Q: The target is a bacterial STAS domain-containing protein: MIHVKERVLNGGTIAVMVDGVLDEAGVMVLKDVFGQHLPEKRKVLLDLEGVVHVTREGIGFLYEIREAVNITNLPEFVKLETRARKI

The starting design is a 65-residue minibinder: SEERLYERVREYVKNNPEVLDDPKENVKVFIEIYKEEFPDEDVEDEELRKKLEKEALLFFNYLKQ

Predicted complex (target, then binder):
Amino acid sequence: MIHVKERVLNGGTIAVMVDGVLDEAGVMVLKDVFGQHLPEKRKVLLDLEGVVHVTREGIGFLYEIREAVNITNLPEFVKLETRARKI
Amino acid sequence: SEERLYERVREYVKNNPEVLDDPKENVKVFIEIYKEEFPDEDVEDEELRKKLEKEALLFFNYLKQ
């Protein structure tokens, strides 16, 4: 289960804060959230501090969005997994 | 290096799969391997310990799937 909260930071950046499990269902939720902001040219910050579990599907999604969304608190092993999957 | 750290943790789990069922043992194993890979770091430092505990729990939960 994933919980998503949104806040507008100073300067207009949209902070998207995630708690729980980043799996297939969580990816679908985040795609909907990002689809509301990225077409409007808003800067988006994805904050993963509250994530307690990430699946392979979640890692793949984080890799896909890495250039479109600023990601903070990315787990170290996820950085290594995304480098290994650059095929 | 961090890559070597995670490789060694994976190897430990491969040889001792029962560790995945004990979260306190997961953290202990992760920190012990971290000490071997980074002997100059103080793993009793509170900030570092909290960081390592969080990373261990996330990684071991990932390995369970």
């Amino acid at each position: 289960m994933i919980h998503v909260k949104e806040r507008v930071l100073n300067g207009g950046t949209i902070a998207v804060m995630v708690d729980g499990v980043l799996d297939e269902a969580g990816v679908m939720v985040l795609k909907d959230v990002f689809g509301q902001h990225l077409p409007e040219k808003r800067k988006v910050l994805l904050d993963l501090e509250g994530v307690v579990h990430v699946t392979r599907e979640g890692i793949g999604f984080l890799y896909e969005i890495r250039e479109a969304v600023n990601i903070t608190n990315l787990p170290e092993f996820v950085k290594l997994e995304t480098r290994a999957r650059k095929i | 290096s961090e890559e070597r750290l995670y490789e060694r943790v994976r190897e430990y789990v491969k040889n001792n799969p029962e560790v995945l069922d004990d979260p306190k043992e997961n953290v202990k194993v992760f920190i012990e391997i971290y000490k071997e890979e980074f002997p100059d770091e103080d793993v009793e430092d509170e900030e570092l310990r909290k960081k390592l505990e969080k990373e261990a729990l996330l990684f071991f939960n990932y390995l369970k799937q």

Where do they meet?

A: Binder helix 4 lies along the target loop from E49 to T55 and against target R56, I59, P75, E76 and F77. Binder helix 1 meets the target helix carrying E76, F77, L80, E81 and R83. All structures and binding effects here come from computation, not measurement.

Q: What does the binder substitution L58V do?

A: L58, in helix 4, rests against target V51, V52 and P75. The mutant scores above the starting design and becomes the best design so far. Valine trades target V51 for F77, while binder L57 reaches target V52 and binder Q65 reaches target H53. A shorter hydrophobic side chain may let the helix settle closer.

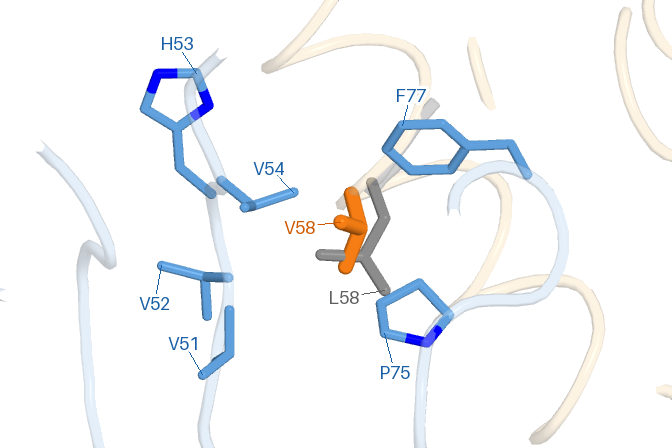
L58V near target V51, V52, P75 and F77, with the old side chain gray, the new one orange and target residues blue. Only one of the repeated predictions is pictured each time, with dashes for its possible hydrogen bonds; the text follows the consensus of the predictions, so the two can differ.

Q: Building on that, what about V58W?

A: V58 touches target V52, P75 and F77. Tryptophan is predicted to diminish binding greatly, so valine stays. No reliable bound arrangement emerges, probably because the indole ring is too large for this spot.

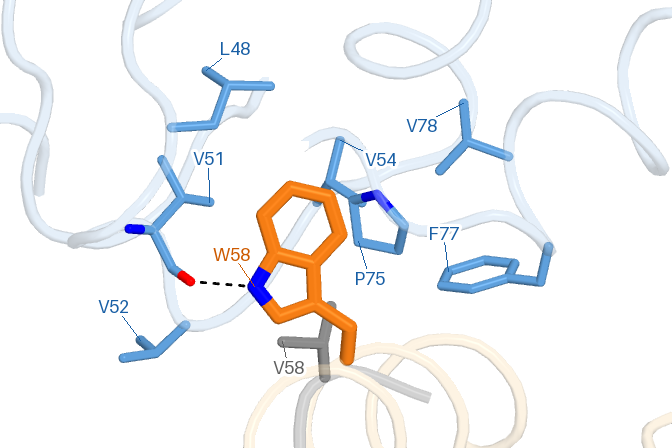
V58W with target V52, P75 and F77.

Q: How does K54L fare?

A: K54, in helix 4, hydrogen-bonds to the backbone of target E49. The mutant scores far below the best design so far and is dropped. Its placement is uncertain, perhaps because a leucine side chain cannot donate that bond.

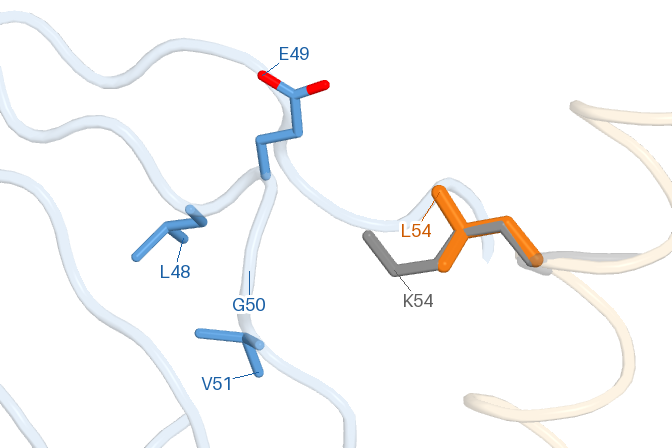
K54L laid onto the earlier design's pose, beside target L48 to V51.

Q: And Y62W?

A: Y62, late in helix 4, hydrogen-bonds to target R56 and lies against target R56, I59 and F77. The modelled interaction is essentially unchanged, and tyrosine stays. Tryptophan additionally reaches target V54, T55 and E81, but binder Y6, V58 and Q65 lose touch with target E76, F77 and T55, respectively. The gains and losses may cancel.

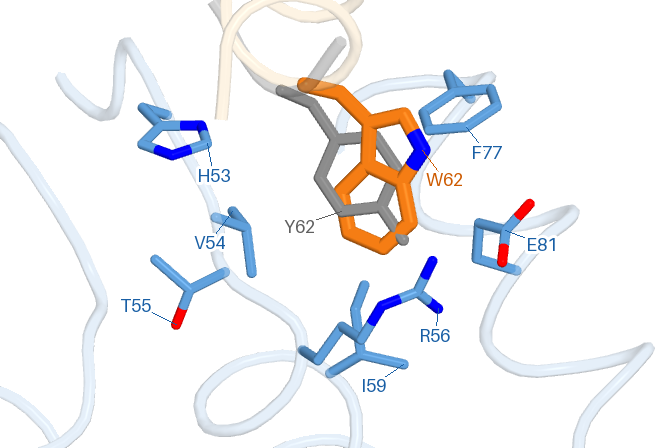
Y62W among target V54, T55, R56, I59, F77 and E81.

Q: What happens with E55N, N61V and Q65T together?

A: In helix 4, E55 touches target P75 and E76 and hydrogen-bonds to the latter's backbone, while N61 bonds to the backbone of target V52 and touches target H53. The terminal Q65 bonds to target H53 and touches target T55. The combination is computed to be highly unfavorable and is discarded. It has no dependable pose; disrupted hydrogen bonds could be why, though no single substitution can be blamed.

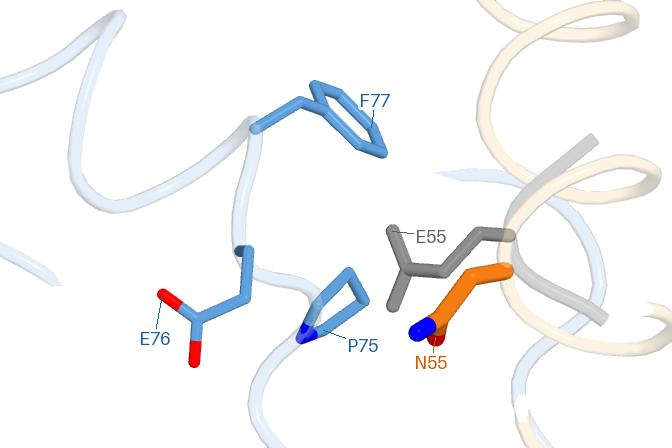
E55N beside target P75, E76 and F77.

Q: What about K54I?

A: This replaces the lysine bonded to the backbone of target E49. The modelled interaction gets much weaker, so lysine remains. As with leucine, the binder cannot be placed reliably, plausibly for want of a hydrogen-bond donor.

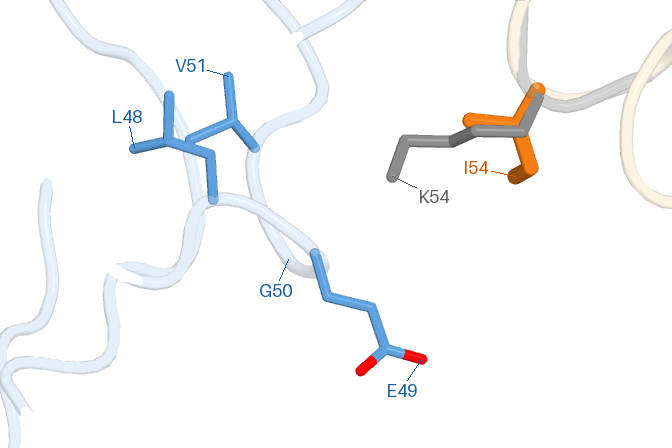
K54I overlaid on the earlier design's pose, near target L48 to V51.

Q: How do V58I, F59E and Y62F do as a set?

A: All three original residues touch target F77. V58 also meets target V52 and P75, and Y62 meets target I59 and bonds to target R56. The mutant scores far below the best design so far and is set aside. Its pose is unresolved. A charged glutamate against target F77 is a plausible cost, but the substitutions are not separated here.

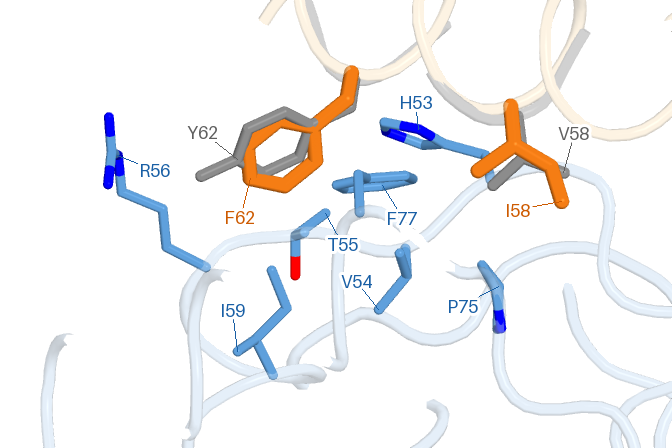
Y62F and V58I laid onto the earlier design's pose, with target R56, I59, P75 and F77.

Q: And Y6F, F59Y and N61S?

A: Y6, in helix 1, sits against target E76, F77 and L80. F59 touches target F77, and N61 contacts target H53 and the backbone of target V52. Together the substitutions are predicted to boost binding, and all are carried forward.

F6 and Y59 keep the same partners, while S61 hydrogen-bonds to target H53 through both backbone and side chain. Binder E55 gains a bond to the backbone of target F77, and Y62 reaches target V54. Binder R10 loses its salt bridge with target E81, and V58 leaves target P75. The new hydrogen bonds may outweigh those losses, but the credit belongs to the set.

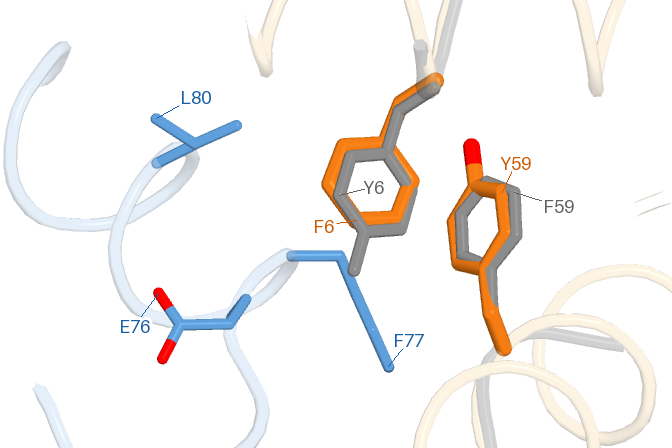
Y6F and F59Y beside target E76, F77 and L80.

Q: From there, what does F6W do?

A: F6 lies against target E76, F77 and L80. Tryptophan is computed to be strongly unfavorable, so phenylalanine is kept. The larger ring touches the same residues, leaving the drop unexplained by contacts.

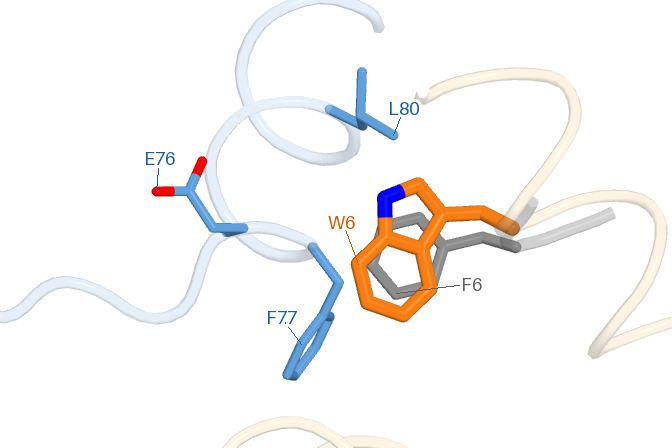
F6W with target E76, F77 and L80.

Q: What about E55D?

A: E55 touches target P75 and E76 and hydrogen-bonds to the backbone of target E76 and F77. The modelled interaction gets weaker, and glutamate stays. Aspartate holds on to target E76 alone, with its negative charge close to that residue's own. The shorter side chain seems to lose reach and add repulsion.

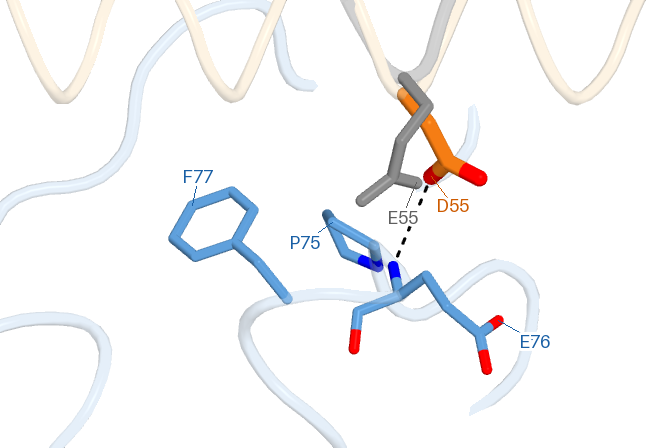
E55D next to target P75, E76 and F77.

Q: How does a mutant with S61T, Y62F and Q65E compare?

A: S61 and Q65 both hydrogen-bond to target H53. Y62 bonds to target R56 and also touches target V54, I59 and F77. This mutant scores far below the best design so far and is not kept. T61 merely rests against target H53, F62 loses the hydrogen bond and target V54, and E65 only grazes target H53 to R56. Losing these polar contacts together may account for the drop.

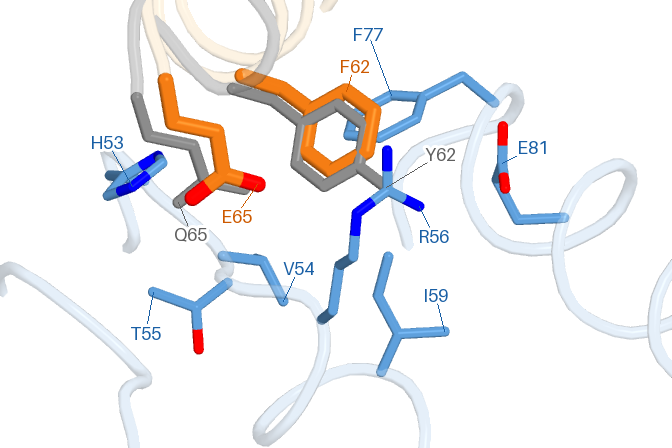
Y62F and Q65E near target H53 to R56, I59 and F77.

Q: And K54Q?

A: K54 still donates its bond to the backbone of target E49. Glutamine is predicted to diminish binding, though less than leucine or isoleucine, and lysine stays. Q54 bonds to the backbone of target E49 and V51. That suggests hydrogen bonding preserves the pose, while lysine's charge or length adds something more.

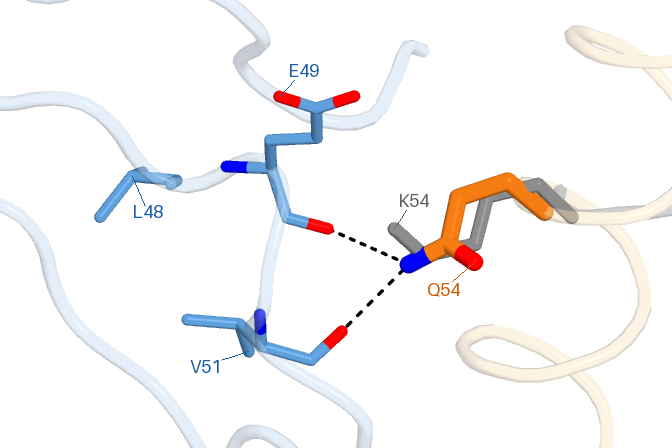
K54Q with target L48, E49 and V51.

Q: What comes of pairing F6Y with Y59W?

A: F6 contacts target E76, F77 and L80, and Y59 leans on target F77. The modelled interaction gets far weaker, so neither is adopted. Y6 loses target E76, W59 still touches target F77, and binder R10 regains its salt bridge with target E81. These small shifts do not explain so large a drop, though crowding around target F77 is possible.

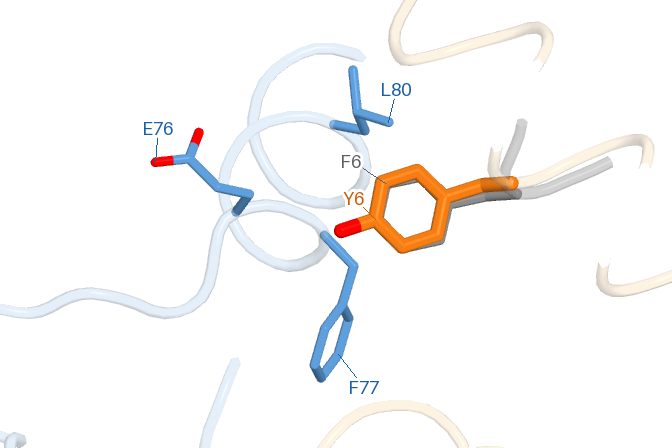
F6Y beside target E76, F77 and L80.

Q: What does Y62F do alone?

A: Y62 touches target V54, R56, I59 and F77, with a hydrogen bond to the arginine. The mutant scores about level with the best design so far, which keeps tyrosine. Phenylalanine retains target R56, I59 and F77 without that bond, so the ring appears to matter more than the hydroxyl. The earlier sets containing Y62F probably suffer from their other substitutions, or from the combination.

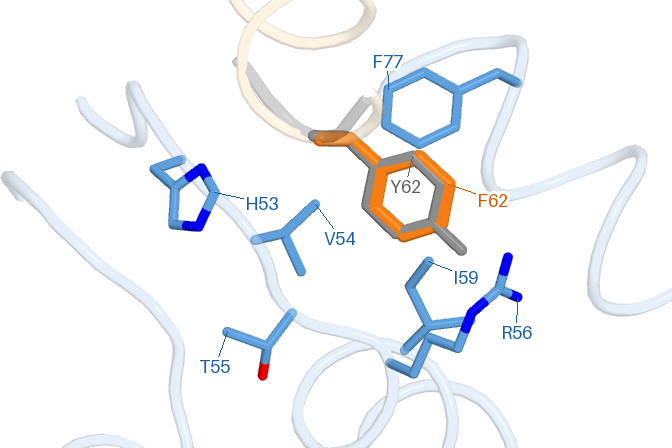
Y62F among target V54, R56, I59 and F77.

Q: How about E3D with N26Q?

A: At this stage E3, in helix 1, touches only target L80, and N26, in helix 3, has no lasting contact with the target. The pair is computed to be favorable, and this becomes the best design so far. D3 keeps target L80 and forms a salt bridge with target R83, as E3 does in the starting design. Q26 remains off the interface. The salt bridge is the likelier cause, though neither substitution is isolated.

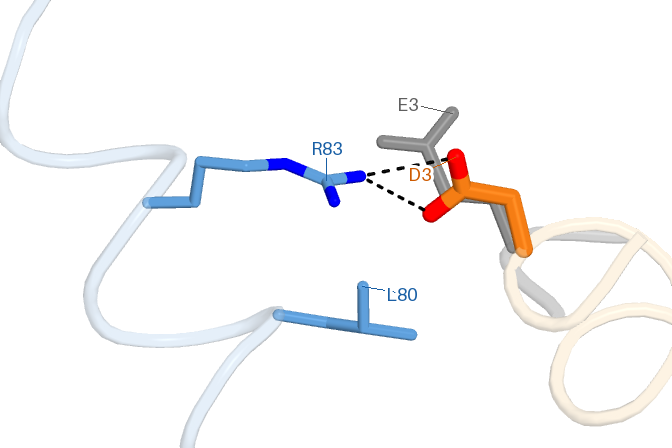
E3D with target L80 and R83.

Q: What do V58Q, S61Y and Q65N do together?

A: V58 sits against target V52 and F77, while S61 and Q65 hydrogen-bond to target H53. The set is predicted to diminish binding sharply and is left behind. No clear binding mode emerges. A polar group in a hydrophobic spot, extra bulk at 61 and shorter reach at 65 could each contribute.

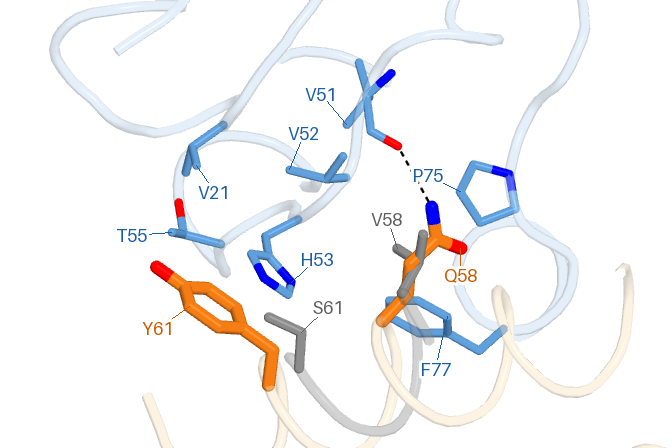
V58Q and S61Y near target V52, H53, P75 and F77.

Q: And D45S, E55M and Y59F?

A: D45, in a loop, has no consistent target partner. E55 touches target P75 and bonds to the backbone of target E76 and F77, and Y59 touches target F77. The mutant scores far below the best design so far, which stands. The binder's position is uncertain. Methionine cannot replace glutamate's hydrogen bonds, a likely cost, although the other substitutions may share the blame.

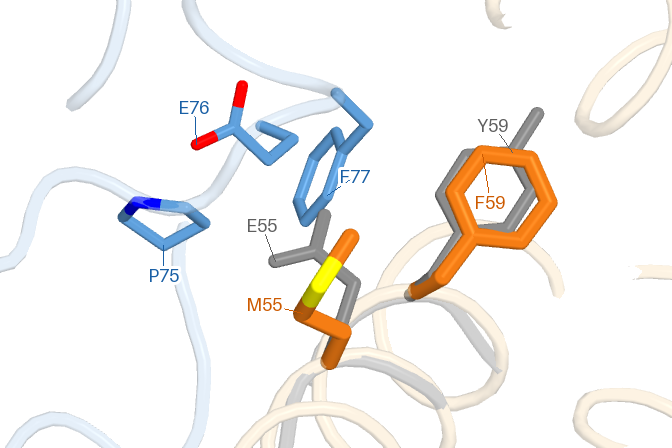
E55M and Y59F overlaid on the earlier design's pose, with target P75, E76 and F77.

Q: How does K54M fare?

A: K54 now hydrogen-bonds to the backbone of target L48 and E49. Methionine is computed to be very unfavorable, so lysine is retained. There is no trustworthy pose. Since methionine is also long and flexible, lysine's charged, hydrogen-bonding tip appears to be what counts.

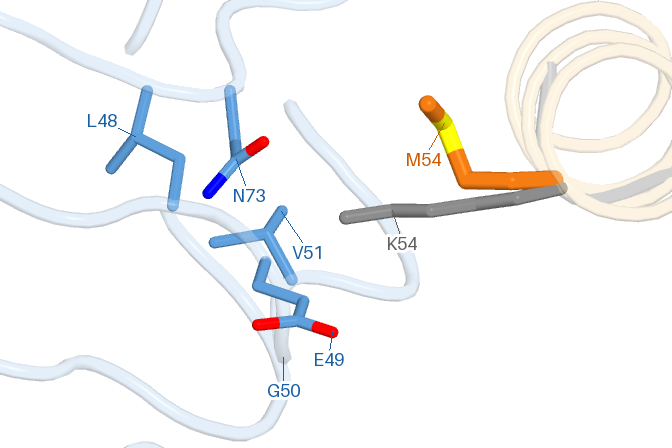
K54M laid onto the earlier design's pose, near target L48 to V51 and N73.

Q: What about V58Q with Y59F?

A: V58 touches target V52 and F77, and Y59 also meets target F77. The modelled interaction gets much weaker, and the pair is rejected. Q58 gives up valine's partners, instead bonding to the backbone of target V51 and touching target P75, while F59 keeps target F77. Binder E55 loses target P75 and its bond to target F77, and nears the like charge of target E76. Y62 loses target V54, although R10 regains target E81. Glutamine may unsettle helix 4, but its effect is not separated from that of Y59F.

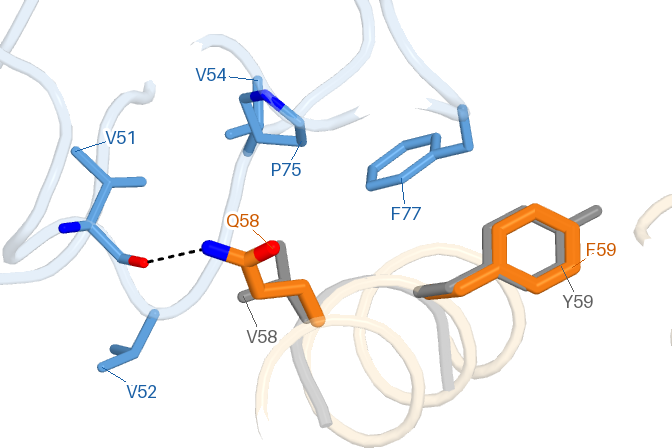
V58Q and Y59F with target V51, V52, V54, P75 and F77.

Q: Which design comes out best overall?

A: The one carrying E3D, Y6F, N26Q, L58V, F59Y and N61S. It scores far above the starting design, and its interface is predicted with confidence.

Its sequence is: SEDRLFERVREYVKNNPEVLDDPKEQVKVFIEIYKEEFPDEDVEDEELRKKLEKEALVYFSYLKQ

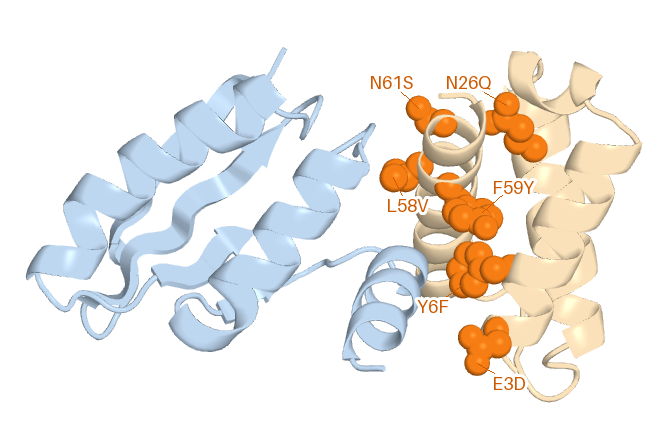
The whole final complex, with the target pale blue, the binder pale orange and side chains that differ from the start as orange spheres.

Q: So what does this target want from a binder?

A: The predictions favor a hydrophobic cluster around target F77, built from binder F6, V58, Y59 and Y62. Position 58 does best small and nonpolar, and position 6 prefers phenylalanine to tryptophan. Position 62 accepts tyrosine, phenylalanine or tryptophan about equally.

Around that cluster they favor polar anchors: lysine at 54 for the backbone of target L48 and E49, and glutamate at 55 for the backbone of target E76 and F77. S61 and Q65 bonding to target H53, and D3 pairing with target R83, also look useful, though that evidence comes only from combined substitutions.

They disfavor hydrophobic side chains at 54, a shorter acid at 55, tryptophan at 6 or 58 and, less certainly, glutamine at 58. Extra contacts alone do not ensure stronger predicted binding, since a side chain can gain partners while its neighbors lose theirs.